# Mutating an antibody Fv against a Halobacterial output domain-containing protein

The target is a Halobacterial output domain-containing protein from *Natrarchaeobius chitinivorans*: MMMGDTDTGKEMIGKSNYSWSNTAPSIAVIDAIAAIENVKSSDLEGSLDAPLFNYIDPEALDRLITSDSQIKVSFTFDEYYVLIDRDGLSVSYD

The starting Fv, numbered sequentially along each chain: VH: EVQLVESGGGLVQPGGSLRLSCAASGFTISSKHMHWVRQAPGKGLEWVASIRGSGSLKSYADSVKGRFTISADTSKNTAYLQMNSLRAEDTAVYYCARLDRLPPDSGFFSRVLDYWGQGTLVTVSS VL: DIQMTQSPSSLSASVGDRVTITCRASQSIGNALAWYQQKPGKAPKLLIYSASTLQSGVPSRFSGSRSGTDFTLTISSLQPEDFATYYCQQWGSPPPFTFGQGTKVEIK

A model of the two together, with the target as the first chain:
């Protein structure tokens, strides 16, 4: 199942389905952007001007997405626009 | 038409330095990722380094880490590879290549080097 | 690091032959594999990406397939312009993005 509404007017880079029981949403965001940027996930935040925490609270993101509710979250991270819900995430240029 | 033109290769003694350039035309490097790949004489291809074309988010092969620095100058539409502490095993033709932004398959991992320059030869010899 | 084992290292074939070349990844990379052709004195040229998708302008005699971590490039009917060296490259995460050691296809 693709994520929900993706008509943001932004250029889509990619999307992926996830099982959040296997991967924390905040970690999946880091891993996805690191893959796009051709870097190790451990190197991503050190190479950016600001870490993920400056854009969204990672623990709060994880709680919202893994809750029983059908919650969708969108936010900007670096040059990217991230959409995430219970089924996965998508990344676009902001 | 997309073109990549490498320059800056030459003969250098071990321990020396060279800077390679990769001038791009037909696209804006800031919207792409740029890669360096080398090929020793008579040998296969070896990935060396990558950079987000805006000048950030660099990665390197272990064989060059700490000695080579990739960079980009968006105002000149040019990527660079600064090579320090050169060794005989760094002797190779150095190619720059563009990472194509293809539609994703599962997990964001289907990427390719769609345009390559013709290469510049670096020879490290006493 | 993900290692790519490419075989054979060389082969001799005649025009019209069916040629197969294989790459094996040391761990799962999904479909994140590309195939390149390189002629002497030239830069590599992209043939196939995402394991099986033919790049625009590449003749349909080229095809790619995957079975688990095993990837195959096939040339269904070898042409004179196909005598070259072929490389696979994996795009699994994280870097480095390693190549197979290459397969030289020579005239028999």
């Amino acid at each position: 199942m693709m994520m929900g509404d993706t008509d943001t007017g932004k250029e889509m880079i990619g999307k992926s389905n996830y099982s959040w029981s296997n991967t924390a949403p905040s970690i999946a965001v880091i891993d996805a952007i690191a893959a796009i940027e051709n870097v190790k996930s451990s190197d991503l935040e050190g190479s950016l001007d600001a870490p993920l925490f400056n854009y969204i609270d990672p623990e709060a993101l994880d709680r919202l997405i893994t809750s029983d509710s059908q919650i969708k979250v969108s936010f900007t991270f670096d040059e990217y626009y991230v959409l995430i819900d219970r089924d996965g995430l998508s990344v676009s240029y902001d | 038409e997309v073109q990549l033109v490498e320059s800056g290769g030459g003969l250098v003694q071990p321990g020396g330095s060279l800077r390679l350039s990769c001038a791009a035309s037909g696209f804006t490097i800031s919207s792409k990722h740029m890669h360096w790949v080398r090929q020793a004489p008579g040998k296969g291809l070896e990935w060396v380094a990558s950079i987000r074309g805006s000048g950030s988010l660099k990665s390197y092969a272990d064989s060059v880490k700490g000695r080579f620095t990739i960079s980009a100058d968006t105002s000149k539409n040019t990527a660079y590879l600064q090579m320090n502490s050169l060794r005989a095993e760094d002797t190779a033709v150095y190619y720059c290549a563009r990472l194509d932004r293809l539609p994703p398959d599962s997990g964001f991992f289907s990427r390719v080097l769609d345009y390559w320059g013709q290469g510049t030869l670096v020879t490290v010899s006493s | 690091d993900i290692q790519m084992t490419q075989s054979p290292s060389s082969l001799s074939a005649s025009v019209g032959d069916r040629v197969t070349i294989t790459c094996r990844a040391s761990q799962s990379i999904g479909n994140a594999l590309a195939w390149y052709q390189q002629k002497p004195g030239k830069a590599p040229k992209l043939l196939i990406y995402s394991a099986s998708t033919l790049q625009s302008g590449v003749p349909s005699r080229f095809s790619g397939s995957r079975s688990g971590t095993d990837f195959t490039l096939t040339i269904s009917s070898l042409q004179p312009e196909d005598f070259a060296t072929y490389y696979c490259q994996q795009w699994g995460s994280p870097p480095p993005f390693t190549f197979g050691q290459g397969t030289k296809v020579e005239i028999k």

Every structure here is a model, and every effect on binding is a prediction drawn from those models rather than a measurement.

## VH S59Q

What happens when VH Ser59 in CDR-H2 grows into a glutamine? Computed binding drops sharply. The serine hydrogen-bonds to the backbone of target Asn38 and rests against Val39, whereas the variant has no reliable docked model. The longer side chain may not fit so close to this target loop.

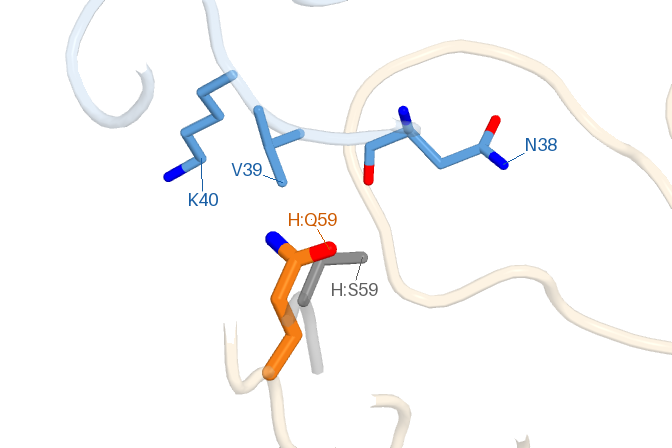
VH S59Q beside target Asn38, Val39 and Lys40, with the old side chain gray, the new one orange and the target blue. These views use one predicted model apiece and draw its polar contacts as dashes; the text counts only contacts that most of the models share.

## VH S31A, H33F, R52F and L57F

How do an alanine and three phenylalanines fare in CDR-H1 and CDR-H2? Predicted affinity is far lower, and the binding mode becomes uncertain. VH Ser31 has no lasting contact, but His33, Arg52 and Leu57 all meet target Glu37. The histidine hydrogen-bonds to it, and the arginine forms salt bridges with it and with target Asp78 and Glu79. Phenylalanine can do neither, which probably leaves this acidic patch short of partners.

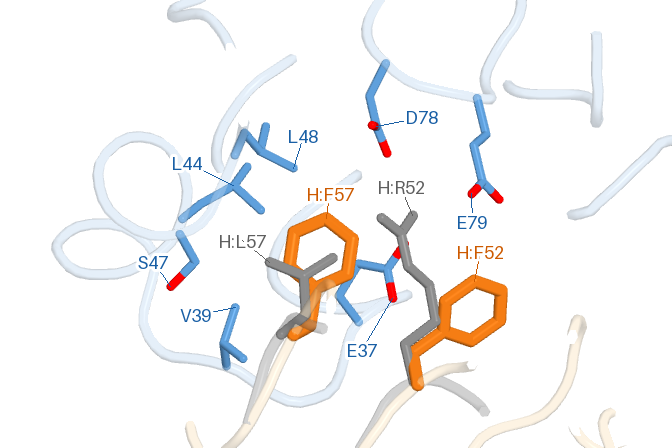
VH L57F and R52F laid onto the earlier pose, near target Glu37, Leu48, Asp78 and Glu79.

## VH R52G, L99S and F109W

What if VH Arg52 becomes glycine while CDR-H3 takes L99S and F109W? Computed binding goes down, with no trustworthy pose. VH Leu99 and Phe109 only graze target Asn38 and Ala35, respectively. Losing the arginine's salt bridges is thus the likeliest cause, though it is not isolated.

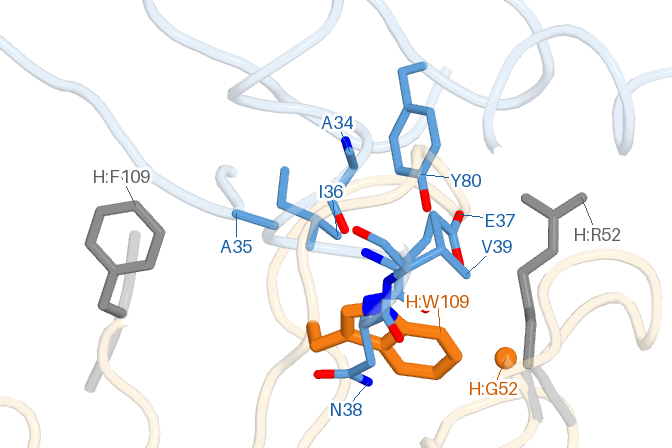
VH R52G and F109W laid onto the earlier pose, near target Ala35, Glu37 and Tyr80.

## VH R111L

Does it matter whether CDR-H3 carries arginine or leucine at VH 111? Predicted affinity is higher with leucine, and this variant becomes the running best. The arginine has no stable partner, while the leucine nestles against target Ala35 and Ile36, a nonpolar stretch of helix that plausibly suits it better.

The pose also shifts. VH Lys32 gains a salt bridge with target Glu11, VH His33 reaches target Ile36, and the backbone of VH Ser31 hydrogen-bonds to target Tyr93. VH Lys65 is no longer near the like charge of target Lys40. In exchange, VH Leu57 leaves target Leu48, and VH Arg101 loses its hydrogen bond to target Tyr93.

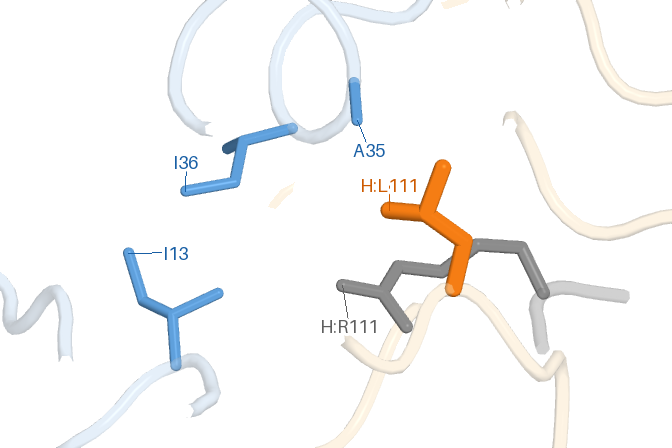
VH R111L with target Ile13, Ala35 and Ile36.

## VH S54D and P104V with VL P96E

What comes of two new acids and a valine? Computed binding falls steeply, and the Fv cannot be placed with confidence. VH Ser54 hydrogen-bonds to target Glu79, so an aspartate there may be repelled. The variant also replaces VH Pro104, which lies against target Lys15, and VL Pro96, which brushes target Asn38; either could contribute.

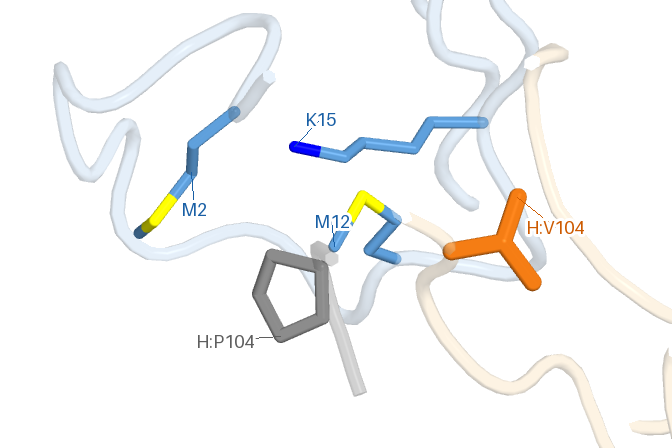
VH P104V laid onto the earlier pose, near target Met2, Met12 and Lys15.

## VH R101K

Can lysine stand in for VH Arg101 in CDR-H3? Predicted affinity is essentially unchanged, so the running best keeps arginine. Contact with target Ile13 gives way to packing and a salt bridge with target Glu11, apparently an even trade.

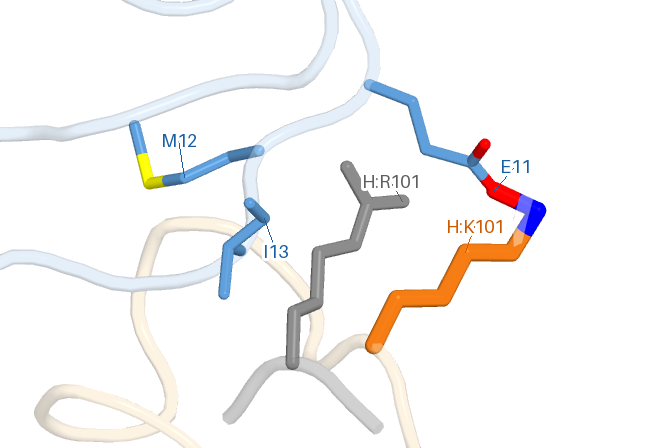
VH R101K with target Glu11, Met12 and Ile13.

## VH S31V, S56T and G107Y with VL P96V

How does the interface respond to these four substitutions, mostly toward bulkier residues? Predicted affinity is much lower, and no dependable complex emerges. VH Ser31 bonds to target Tyr93 through its backbone, and VH Ser56 hydrogen-bonds to target Glu79. VH Gly107 skims target Ser16 and Asn17, as VL Pro96 does target Asn38. Crowding is plausible, but no single mutation can be blamed.

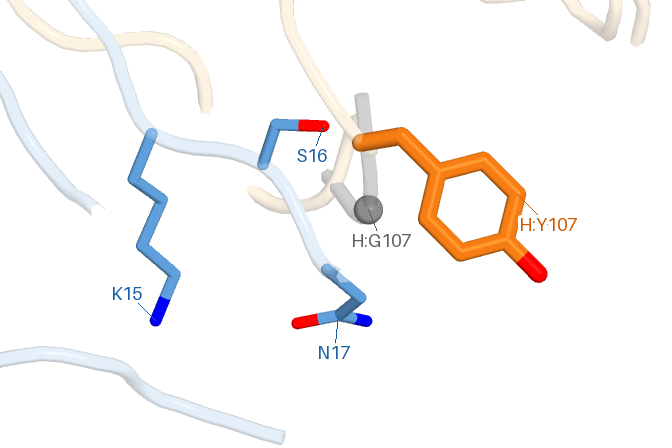
VH G107Y laid onto the earlier pose, near target Lys15, Ser16 and Asn17.

## VL F97L

What does swapping the ring of VL Phe97 in CDR-L3 for leucine do? Computed binding goes down. Both residues sit against target Asn38 and hydrogen-bond to it through their backbone, so the contacts do not explain the loss.

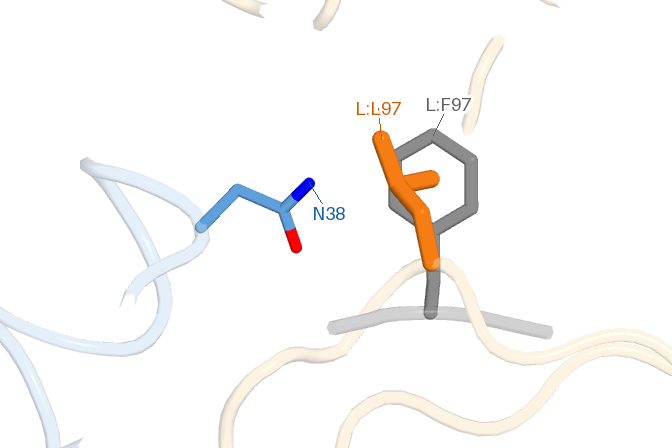
VL F97L beside target Asn38.

## VH R52K with VL G92M and P96S

What about lysine at VH 52, together with methionine and serine in CDR-L3? Predicted affinity is far lower, with no settled pose. VH Arg52 lies against target Tyr80 while bridging Glu37, Asp78 and Glu79. Lysine keeps the charge but may not span these acids as a broad guanidinium group can. VL Gly92 and Pro96 only fringe target Ala35 and Asn38, yet replacing them could also reshape their loop.

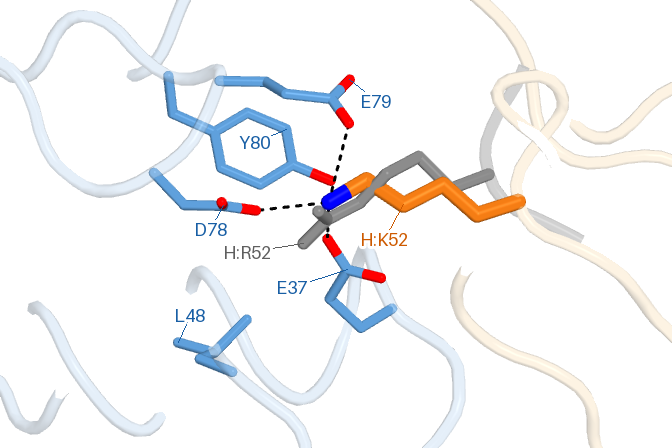
VH R52K among target Glu37, Asp78, Glu79 and Tyr80.

## VH D100N, R101K and G107Q

How does R101K behave alongside D100N and G107Q in CDR-H3? Computed binding goes up, and all three join the running best. Their own contacts explain little. VH Asn100 loses the aspartate's faint touch on target Ile13, VH Lys101 leaves that residue and just reaches target Glu11, and VH Gln107 skims target Ser16 and Asn17 as glycine did.

Elsewhere, VH Ser54 gains hydrogen bonds to target Tyr93, while VH Ser31 and His33 lose theirs, and the histidine stops packing against target Glu37. Since R101K alone is neutral, the gain probably needs at least one of the other mutations.

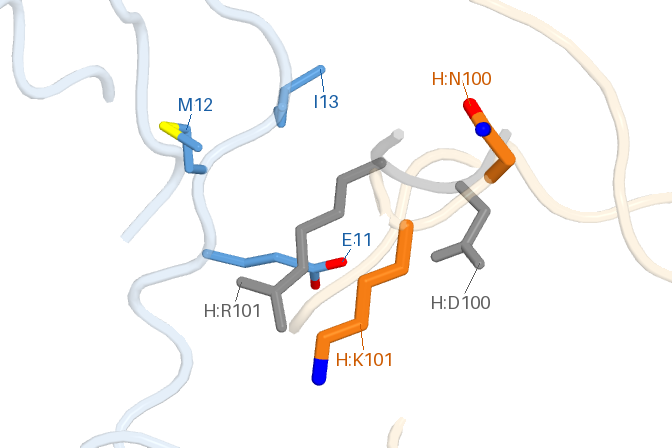
VH R101K and D100N near target Glu11, Met12 and Ile13.

## VH G53A, L57P and L111W

What follows from alanine and proline in CDR-H2 plus tryptophan at VH 111? Computed binding drops a long way, leaving the pose unresolved. The backbone of VH Gly53 hydrogen-bonds to target Tyr93, and VH Leu57 covers target Glu37 and Ser47. Their replacements may distort the loop, and tryptophan may be too large for the leucine's place on target Ala35 and Ile36.

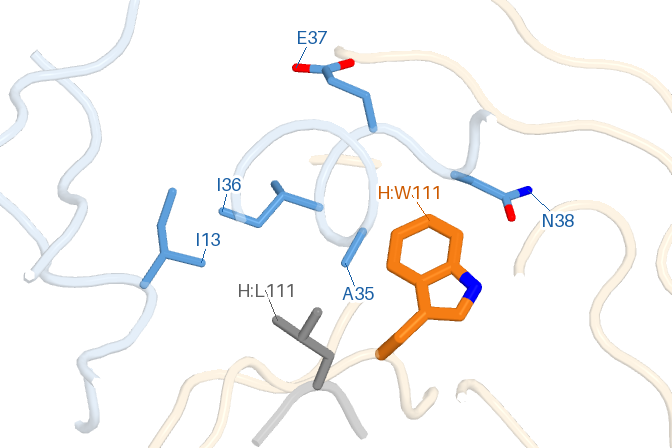
VH L111W near target Ala35, Ile36 and Glu37.

## VH H33Y, R52E and L102Y

What is the effect of reversing the charge at VH 52 and adding two tyrosines? Predicted affinity is much lower, and the docking is unreliable. Glutamate would face the target acids that the arginine pairs with, so repulsion is likely. Tyrosine may also disrupt the hydrogen bonds from VH His33 to target Glu37 and Tyr80. VH Leu102 has no consistent contact in the running best.

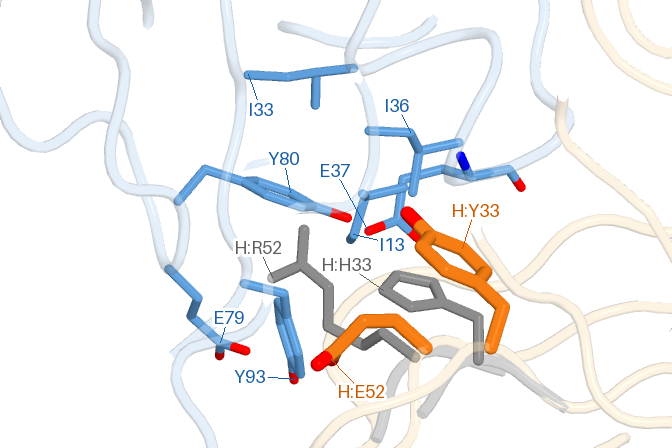
VH H33Y and R52E laid onto the earlier pose, near target Ile36, Glu37, Glu79, Tyr80 and Tyr93.

## VH S50N and S59A with VL P94T and F97L

How do paired changes in CDR-H2 and CDR-L3 play out? Predicted affinity is higher, and the running best takes all four. Where VH Ser50 only grazes the target, asparagine hydrogen-bonds to target Asn38 and the backbone of Glu37. VH Ala59 gives up the serine's bond to that backbone and tucks against target Asn38.

VL 94 has no lasting contact before or after. VL Leu97 keeps its backbone bond to target Asn38 but loses the packing. Because F97L alone lowers computed binding, it may simply be a passenger. The new asparagine is an appealing explanation for the gain, but is never tested alone.

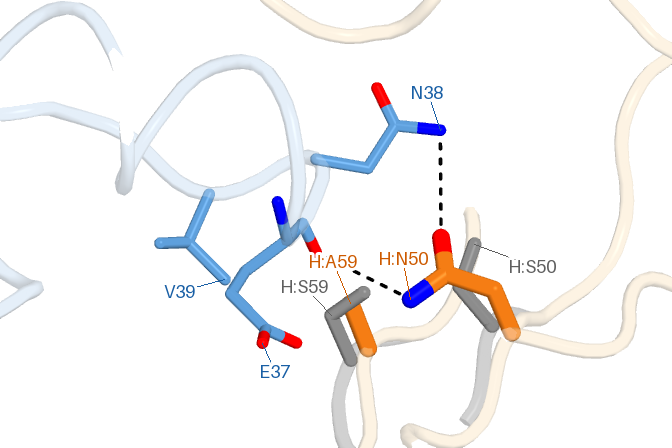
VH S59A and S50N beside target Glu37, Asn38 and Val39.

## VH K101N and Q107I with VL W91M

What happens when these three CDR3 residues change together? Computed binding goes down. VH Asn101 reaches target Ile13 instead of brushing Glu11 and Met12, and VH Ile107 loses the glutamine's light contacts. VL Met91 rests on target Asn38 but lacks the tryptophan's hydrogen bond to the backbone of target Ala35.

VH Trp47 also leaves target Asn38, and VH Ser54 loses its bonds to target Tyr93. VH His33 regains a bond to that tyrosine and packing on target Glu37, which apparently does not compensate.

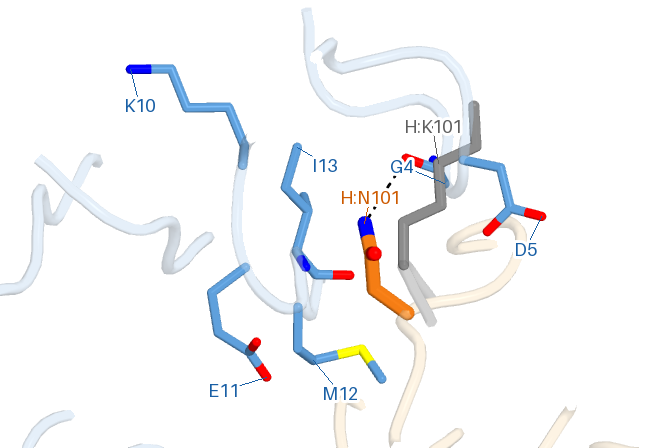
VH K101N near target Glu11, Met12 and Ile13.

## VH H33F, S106R and Y115D

What if VH His33 becomes phenylalanine while CDR-H3 gains two charges? Predicted affinity is far lower, without a credible pose. The histidine fits against target Ile36, Tyr80 and Tyr93 and hydrogen-bonds to Glu37 and Tyr80, bonds that phenylalanine cannot make. VH Ser106 only skirts target Lys15 to Tyr18, and VH Tyr115 has no regular contact. The histidine is therefore the main suspect, though not a proven one.

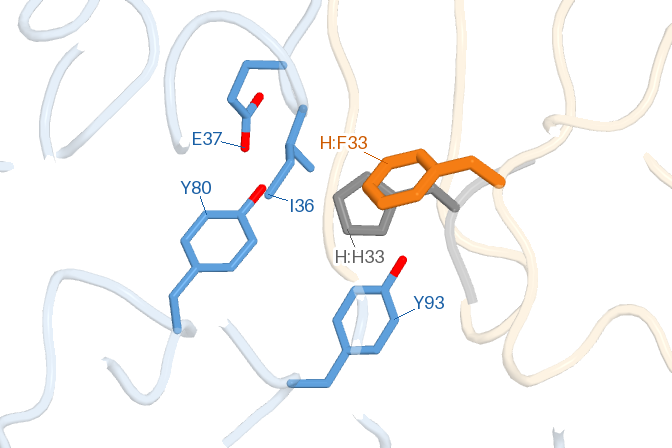
VH H33F among target Ile36, Glu37, Tyr80 and Tyr93.

## VL P96V

What does valine do by itself in place of VL Pro96? Computed binding goes down. The proline merely brushes target Asn38, whereas valine bonds to it through its backbone and meets target Ala35. VL Thr94 also reaches target Lys40. However, VL Trp91 loses its bond to target Ala35, and VH Ala59 leaves target Asn38. Proline may hold CDR-L3 in a shape that serves its neighbors.

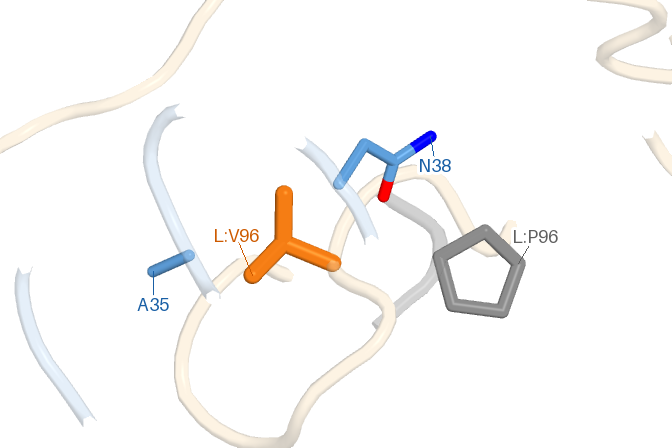
VL P96V beside target Ala35 and Asn38.

## The final design

The best design overall carries VH S50N, S59A, D100N, R101K, G107Q and R111L with VL P94T and F97L. Its predicted affinity is far higher than at the start, and its interface is modelled with confidence.

Its sequence: VH: EVQLVESGGGLVQPGGSLRLSCAASGFTISSKHMHWVRQAPGKGLEWVANIRGSGSLKAYADSVKGRFTISADTSKNTAYLQMNSLRAEDTAVYYCARLNKLPPDSQFFSLVLDYWGQGTLVTVSS VL: DIQMTQSPSSLSASVGDRVTITCRASQSIGNALAWYQQKPGKAPKLLIYSASTLQSGVPSRFSGSRSGTDFTLTISSLQPEDFATYYCQQWGSTPPLTFGQGTKVEIK

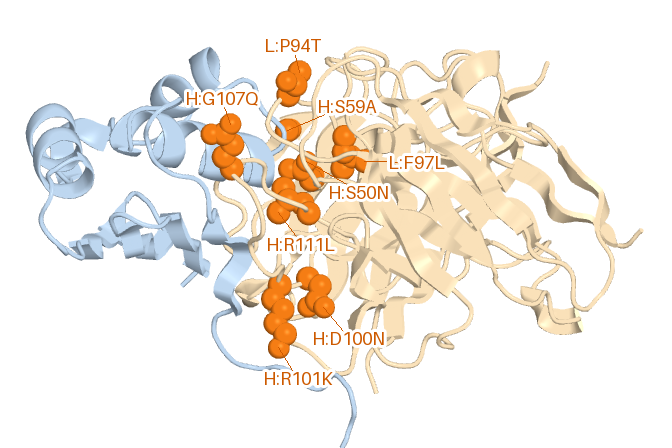
The final complex, with the target pale blue, the binder pale orange and the changed side chains as orange spheres.

## What this target wants from a binder

The predictions favor positive and polar groups facing target Glu37, Asp78 and Glu79: arginine at VH 52, histidine at VH 33 and serines at VH 54 and 56. Every variant that replaces one of these has lower predicted affinity, although each also carries other mutations.

Nonpolar side chains suit the target's helical surface. Leucine at VH 111, against target Ala35 and Ile36, is the one gain traced to a single mutation. Nearby, VH Phe109 covers target Ala32, Leu89, Gly14 and Lys15.

Around target Asn38, the models favor a small residue at VH 59 and proline at VL 96. The best design adds hydrogen bonds from VH Asn50 and keeps the one from VL Trp91 to target Ala35. VH Gly53 and Ser54 hold target Tyr93, and VH Lys32 pairs with target Glu11.

The predictions argue against acids or phenylalanines facing the acidic patch, extra length at VH 59, and new contacts that come at the expense of established ones.